User: The target is a SWIM-type domain-containing protein from Sulfolobaceae.

Target sequence: MYPYLIGVSKNTYYFIVESERNPLESYLIRIVYDEKERVINYSCSCKGFAIRGKCKHISIARNKVKFINEKRV

Starting nanobody: QVQLQESGGGLVQAGGSLRLSCTTSGFTVYNYLMSWFRQAPGEEREFVGAILKGSDNTYYADSVKGRFTISRDNAKNTFYLQMNSLKTEDTAVYYCAAFRPDRYRERLDEYWGQGTQVTVSS

Folding the sequences together gives this model.
Amino acid sequence: MYPYLIGVSKNTYYFIVESERNPLESYLIRIVYDEKERVINYSCSCKGFAIRGKCKHISIARNKVKFINEKRV
Amino acid sequence: QVQLQESGGGLVQAGGSLRLSCTTSGFTVYNYLMSWFRQAPGEEREFVGAILKGSDNTYYADSVKGRFTISRDNAKNTFYLQMNSLKTEDTAVYYCAAFRPDRYRERLDEYWGQGTQVTVSS
């Protein structure tokens, strides 16, 4: 699955990702960084996140941010 | 043909309110993640908020949370931003946008309006 960056607001990245189980569904991912580039908050609109406070979509999006930042040199 | 057109922008004093509208054609707003962005001169475009496709769940940037409210009227195929307690730093061109991943083409369907100016004076 592939997260698409749709926006940035200060230190917050927003992604949309398609559901693997139902391609007609998509999820909004939010990842907040502090000034030292550490993750201080995150959320996803999927049911797994609503129930457990974690999901694979967060991990995939965090890796994408690292890739995006490494290309900014 | 897909079109998004913002309206409702203008000049308002700090502490005031404005309501922006995004009139759409060529797609159903309920089926897209609908979002507002803004861009001040010399800055990158920033996320303001969104409403998820197929639901009433909304998300906001921290800078506007509690002051701005997003809504959708599916019957009118229209998407709204209610802005309250406006500050001078809210001055920007506001854009509506629609997003939907397309797994068959391996890309993001995204559509943008032309923007509407909001100016908040002190």

Reply: All structures and effects on binding described here are computed predictions, not laboratory measurements.

User: What does A50Y/F99V/R107M do to the nanobody?

Reply: A50 grazes target L28, F99 rests on target I6, and the R107 backbone hydrogen-bonds to target Y4. The design ranks far worse than the start, with no reliable pose. Crowding at 50 or lost packing at 99 could be responsible.

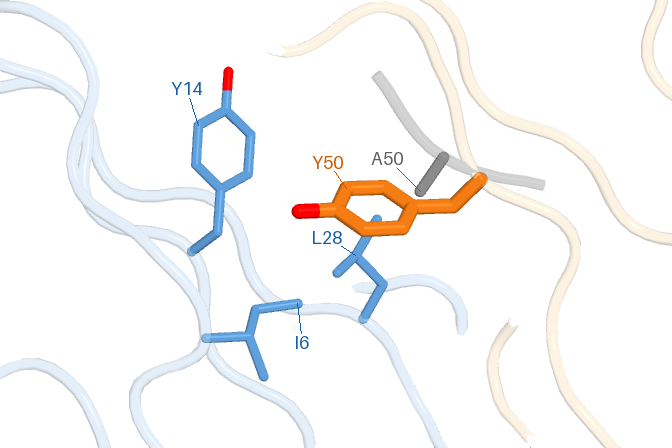
A50Y near target I6, Y14 and L28, with the old side chain gray, the new one orange and target residues blue. Only one of the repeated predictions is pictured each time, with dashes for its possible hydrogen bonds; only those that persist from model to model count as bonds in the text.

User: And A50K/K53L/Y59L/L108M?

Reply: Beyond A50's light contact, K53 touches target L24 and E25 and hydrogen-bonds to the L24 backbone. Y59 covers target L28 and S45, and L108 meets target Y4. The calculation strongly disfavors this design and cannot place it confidently. Leucine at 53 cannot donate a side-chain hydrogen bond, one possible cost.

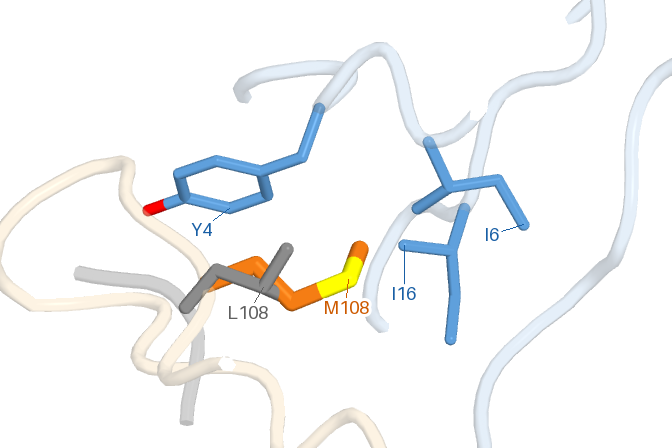
L108M overlaid on the earlier pose, with target Y4, I6 and I16.

User: How about L52K/K53F/R107F/L108W?

Reply: L52 sits against target S45, K53 holds the target's L24 loop, and R107 and L108 engage target Y4. Predicted binding is far worse. No dependable pose emerges, so overcrowding by three aromatic side chains is only a guess.

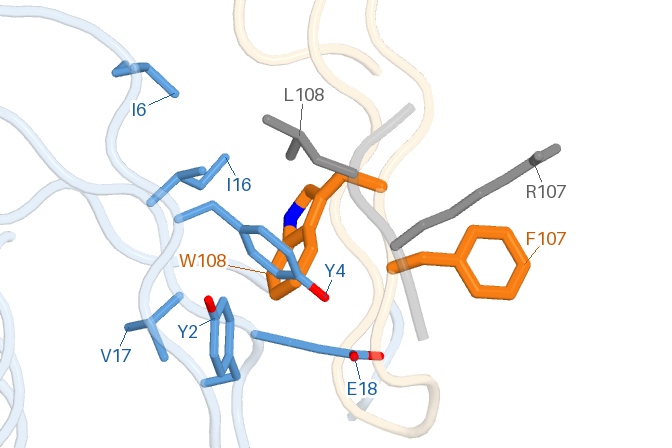
L108W/R107F overlaid on the earlier pose, with target Y2, Y4, I6 and I16.

User: What happens with P101S/R103P/L108N?

Reply: In CDR3, P101 nestles among target Y4, I16, E18 and S26, R103 touches target E18 and P23, and L108 meets target Y4. This ranks far worse and has no clear placement. Relocating a proline may reshape the loop, while asparagine gives up hydrophobic surface.

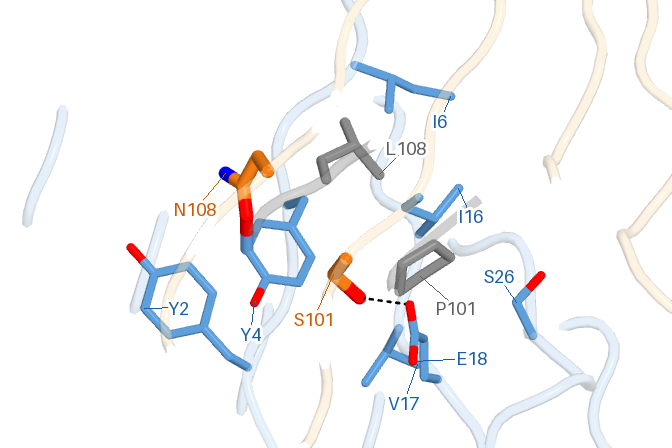
P101S/L108N with target Y4, I16, E18 and S26.

User: And L33I/F99Y/P101N?

Reply: L33 contacts target I16 and L28, F99 target I6, and P101 the patch around target Y4. The design is far inferior by the score. I33 trades target L28 for S26, and Y99 reaches target I6 and I16. N101 hydrogen-bonds to target E18 but gives up proline's other partners, a loss the new bond may not repay.

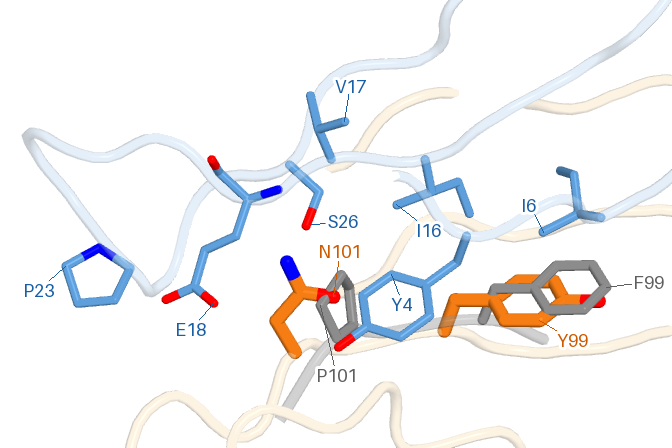
P101N/F99Y with target Y4, I6, I16 and E18.

User: What about L108K alone?

Reply: L108 leans on target Y4. With lysine, the nanobody is predicted to bind far worse and has no trustworthy pose. This single substitution suggests that lysine's charged tip is poorly suited to the largely hydrophobic surroundings.

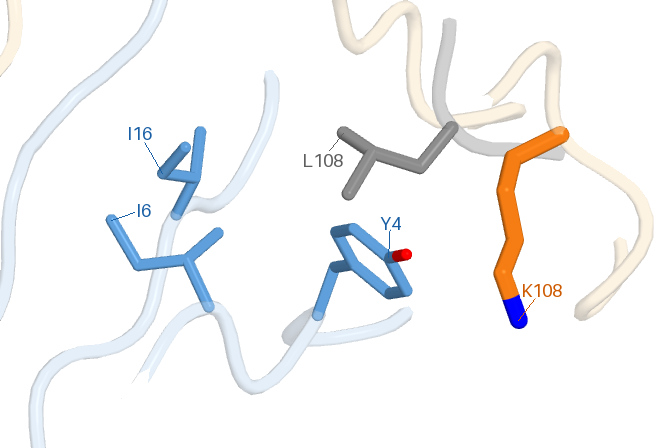
L108K beside target Y4, I6 and I16.

User: How does P101I/E106L/R107E/L108E fare?

Reply: All four original residues touch target Y4, E106 only faintly. The design ranks worse. I101 contacts target Y2, Y4, I16 and V17, while L106 and E107 have no stable partners. E108 hydrogen-bonds to target Y2, and binder E110 to target Y4. These gains may not offset the lost hydrogen bonds of binder R107 and K53.

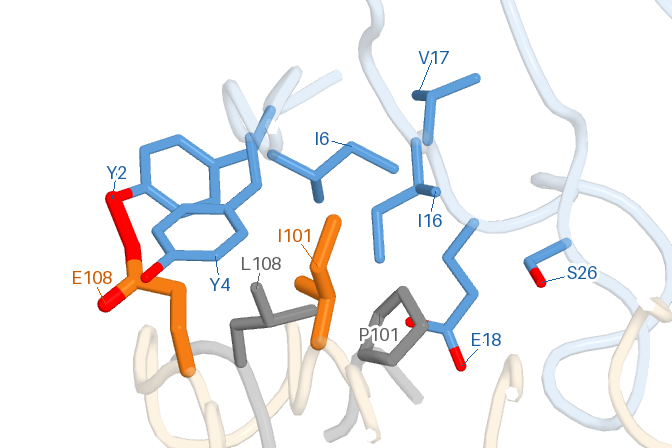
P101I/L108E with target Y2, Y4, I16 and V17.

User: And R103P/R107K/L108Y?

Reply: R103 lies against target E18 and P23, and the other two against target Y4. The calculation heavily disfavors the design, leaving its pose uncertain. Proline might distort CDR3, but its effect cannot be separated from the others.

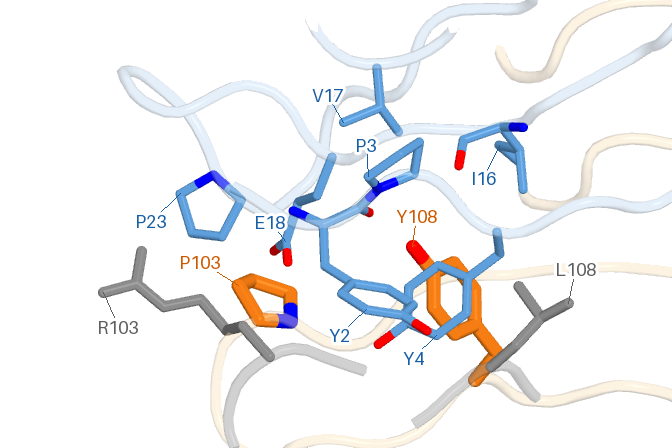
L108Y/R103P overlaid on the earlier pose, with target Y4, E18 and P23.

User: What does F99I do?

Reply: F99 presses on target I6. The design is predicted to bind worse. I99 keeps that contact, and K53 gains a salt bridge to target E18 but loses its bond to target L24. L33 also leaves target L28, and F37 target G7. The aromatic ring may help seat the wider interface.

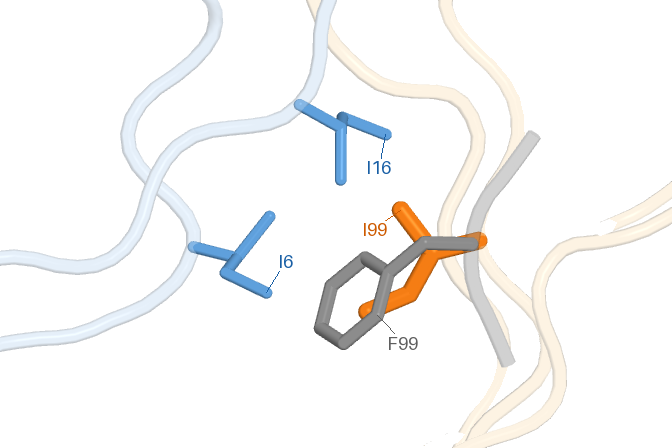
F99I beside target I6 and I16.

User: How about K53N/Y59V/P101S/L108F?

Reply: K53 holds the target's L24 loop, Y59 covers target L28 and S45, and P101 and L108 share target Y4. This is inferior by the score. N53 hydrogen-bonds to the target backbone at L24 and S26, and S101 to target E18. V59 keeps target L28 and F108 keeps target Y4. The added hydrogen bonds may not make up for thinner packing around 101.

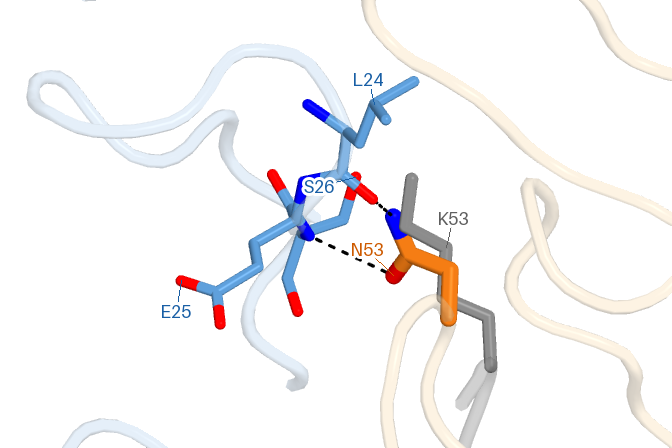
K53N with target L24, E25 and S26.

User: And L52Y/Y59D/L108V?

Reply: L52 and Y59 share target S45, Y59 also covers target L28, and L108 meets target Y4. The design ranks far worse. Y52 adds target L28 and V108 adds target I16, while D59 keeps only L28. A carboxylate against that leucine may be costly, since it must shed water without a compensating partner.

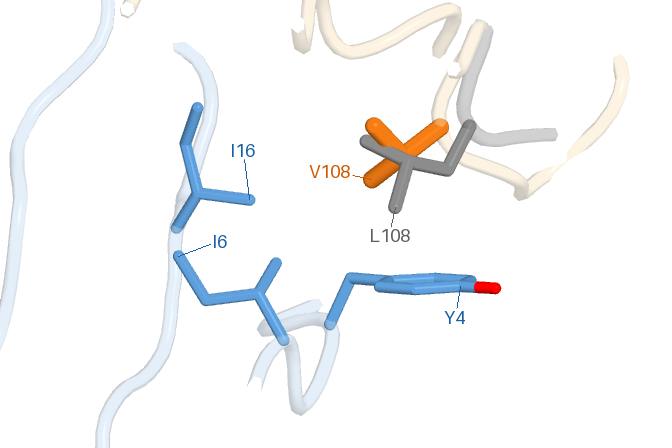
L108V beside target Y4, I6 and I16.

User: What comes of L33H/Y59R/L108Y?

Reply: L33 and Y59 both touch target L28, and L108 touches target Y4. Predicted binding is much worse, with no credible pose and thus no contacts to explain the drop.

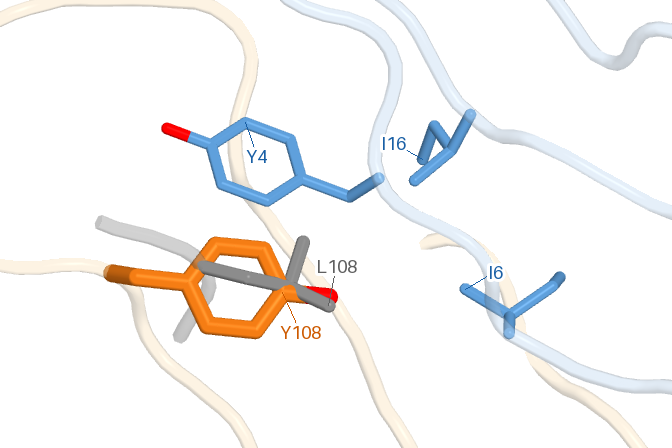
L108Y overlaid on the earlier pose, with target Y4, I6 and I16.

User: And L33W/L52N/R103H/R107W?

Reply: L33 contacts target I16 and L28, L52 target S45, R103 target E18 and P23, and R107 target Y4. The calculation disfavors this design. W33 and N52 both hydrogen-bond to target S26, but H103 and W107 only skim the surface. A looser CDR3 may outweigh the gains.

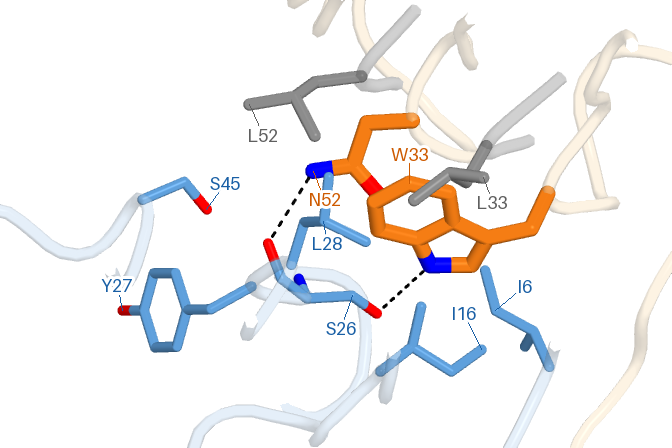
L33W/L52N with target I16, S26, Y27, L28 and S45.

User: What about P101D?

Reply: P101 fits among target Y4, I16, E18 and S26. Aspartate ranks far worse, and the pose shifts. D101 hydrogen-bonds to the backbone of target E18 but sits near its negative side chain, and K53 loses its bond to target L24. Charge repulsion probably compounds the loss of proline's packing.

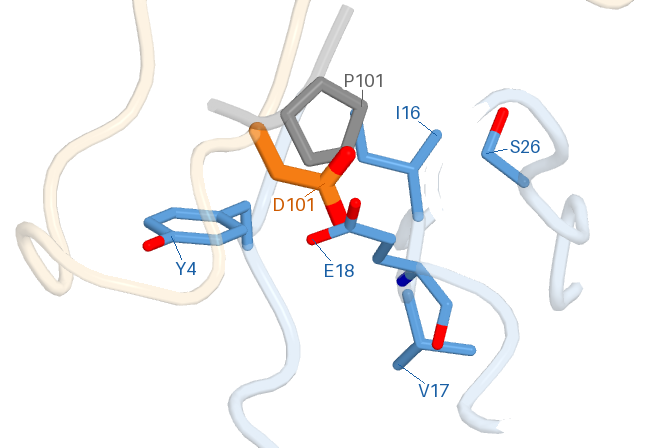
P101D with target Y4, I16, E18 and S26.

User: How does Y59W fare?

Reply: Y59 lies over target L28 and S45. The substitution is predicted to bind better and gives the new working design. W59 keeps both contacts and adds target R30, S43 and C44. Its broader ring plausibly repays the loss of D62's salt bridge to target R30 and K53's contact with target E25.

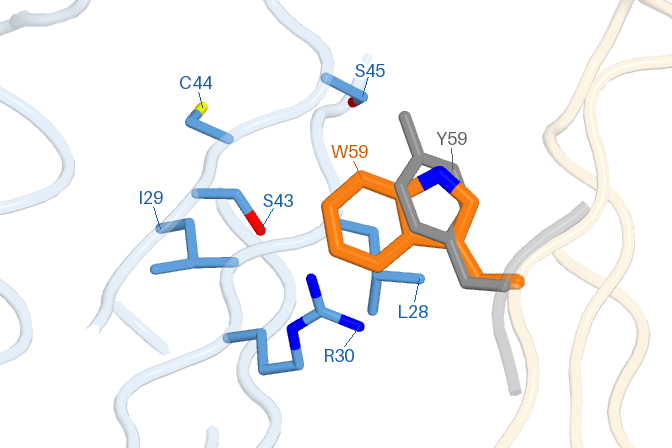
Y59W with target L28, R30, S43, C44 and S45.

User: What about L33D/K53R/D109Y on that design?

Reply: L33 touches target I16 and L28, K53 bonds to the backbone of target L24, and D109 has no lasting contact. The calculation favors the combination, which becomes the working design. D33 keeps target I16 and hydrogen-bonds to target S26. R53 forms a salt bridge with target E18 and hydrogen bonds with target S26 and the P23 and E25 backbones. Y109 makes no stable contact, and D62 regains target R30. The polar network is a likely reason, though no substitution is isolated.

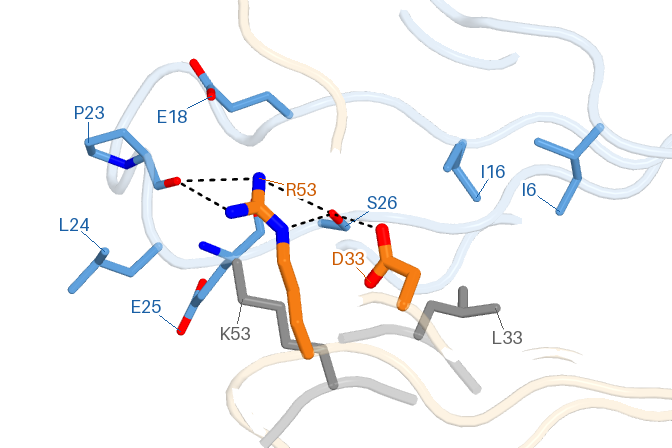
K53R/L33D with target I16, E18, P23, E25 and S26.

User: And R53K/G54F/W59V/R100F?

Reply: R53 makes that network, and W59 spans target L28 and S43 to S45. G54 brushes target L24, and R100 target P23 and L24. The result is superior by the score and is now the working design. K53 retains the bonds to target E18 and P23, F54 rests on target L24, V59 keeps only target L28, and F100 has no consistent partner. Framework hydrogen bonds to target V8 and S9 disappear. Covering L24 with a ring may help, but the contacts do not fully explain the gain.

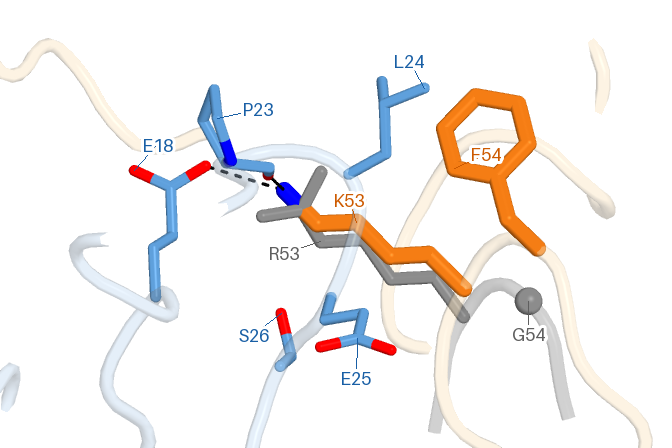
R53K/G54F with target E18, P23, L24 and S26.

User: What does L108I do?

Reply: L108 now touches target Y4 and I16. Its isomer ranks worse, so leucine stays. I108 keeps only Y4, and R103 loses its packing against target E18. Branching nearer the backbone may fit less well in this design.

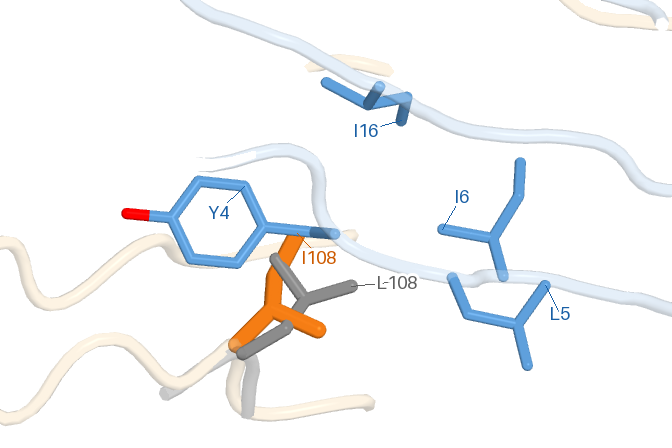
L108I beside target Y4, L5, I6 and I16.

User: And L52M/K53I/V59Y?

Reply: L52 lightly touches target S26 to L28 and S45, K53 bonds to target E18 and P23, and V59 meets target L28. The design is predicted to bind far worse. M52 lies against target Y27 and L28, and Y59 reaches target S45 as well as L28, but I53 touches only target E25. Losing lysine's salt bridge and hydrogen bond is the likeliest cost.

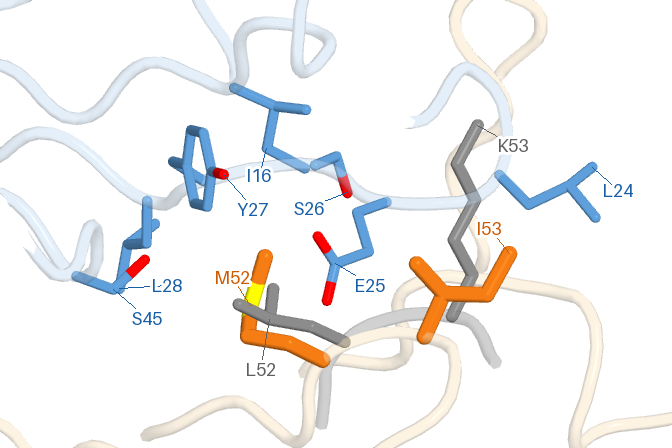
K53I/L52M with target L24, E25, Y27 and L28.

User: Which design ranks best overall?

Reply: It is the working design built from Y59W, then L33D/K53R/D109Y, then R53K/G54F/W59V/R100F. Its net substitutions are L33D/G54F/Y59V/R100F/D109Y, and it ranks far better than the start, with a confidently predicted interface.

Final sequence: QVQLQESGGGLVQAGGSLRLSCTTSGFTVYNYDMSWFRQAPGEEREFVGAILKFSDNTVYADSVKGRFTISRDNAKNTFYLQMNSLKTEDTAVYYCAAFFPDRYRERLYEYWGQGTQVTVSS

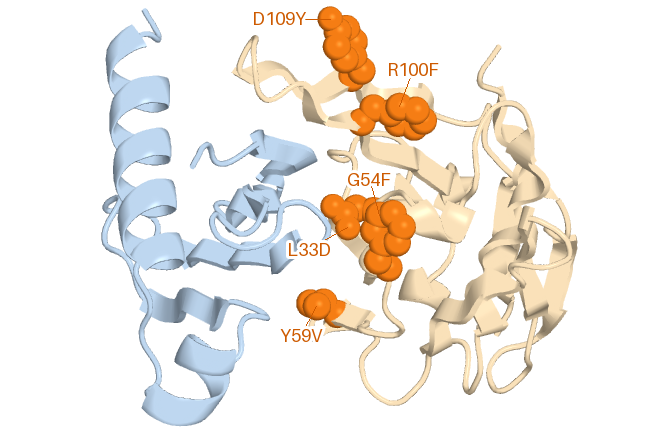
The whole final complex, with the target pale blue, the binder pale orange and side chains that differ from the start as orange spheres.

User: What does this target want from a binder?

Reply: The predictions favor hydrophobic cover over the target's strands at Y4, I6, Y14, I16 and L28, supplied by binder F37, F47, V59, F99, P101 and L108. Single substitutions support phenylalanine over isoleucine at 99, proline over aspartate at 101, and leucine over lysine or isoleucine at 108. At 59, tryptophan outranks tyrosine, though valine serves in the best combination.

Around that core, they favor matched polar groups: lysine or arginine at 53 and arginine at 103 near target E18, D62 opposite target R30, and D33 bonding to target S26. F54 adds cover on target L24. The support for D33 and F54 comes only from combined substitutions.

The predictions argue against a negative charge at 101, lysine at 108, and designs that put a hydrophobic residue at 53 or trade P101's packing for hydrogen bonds.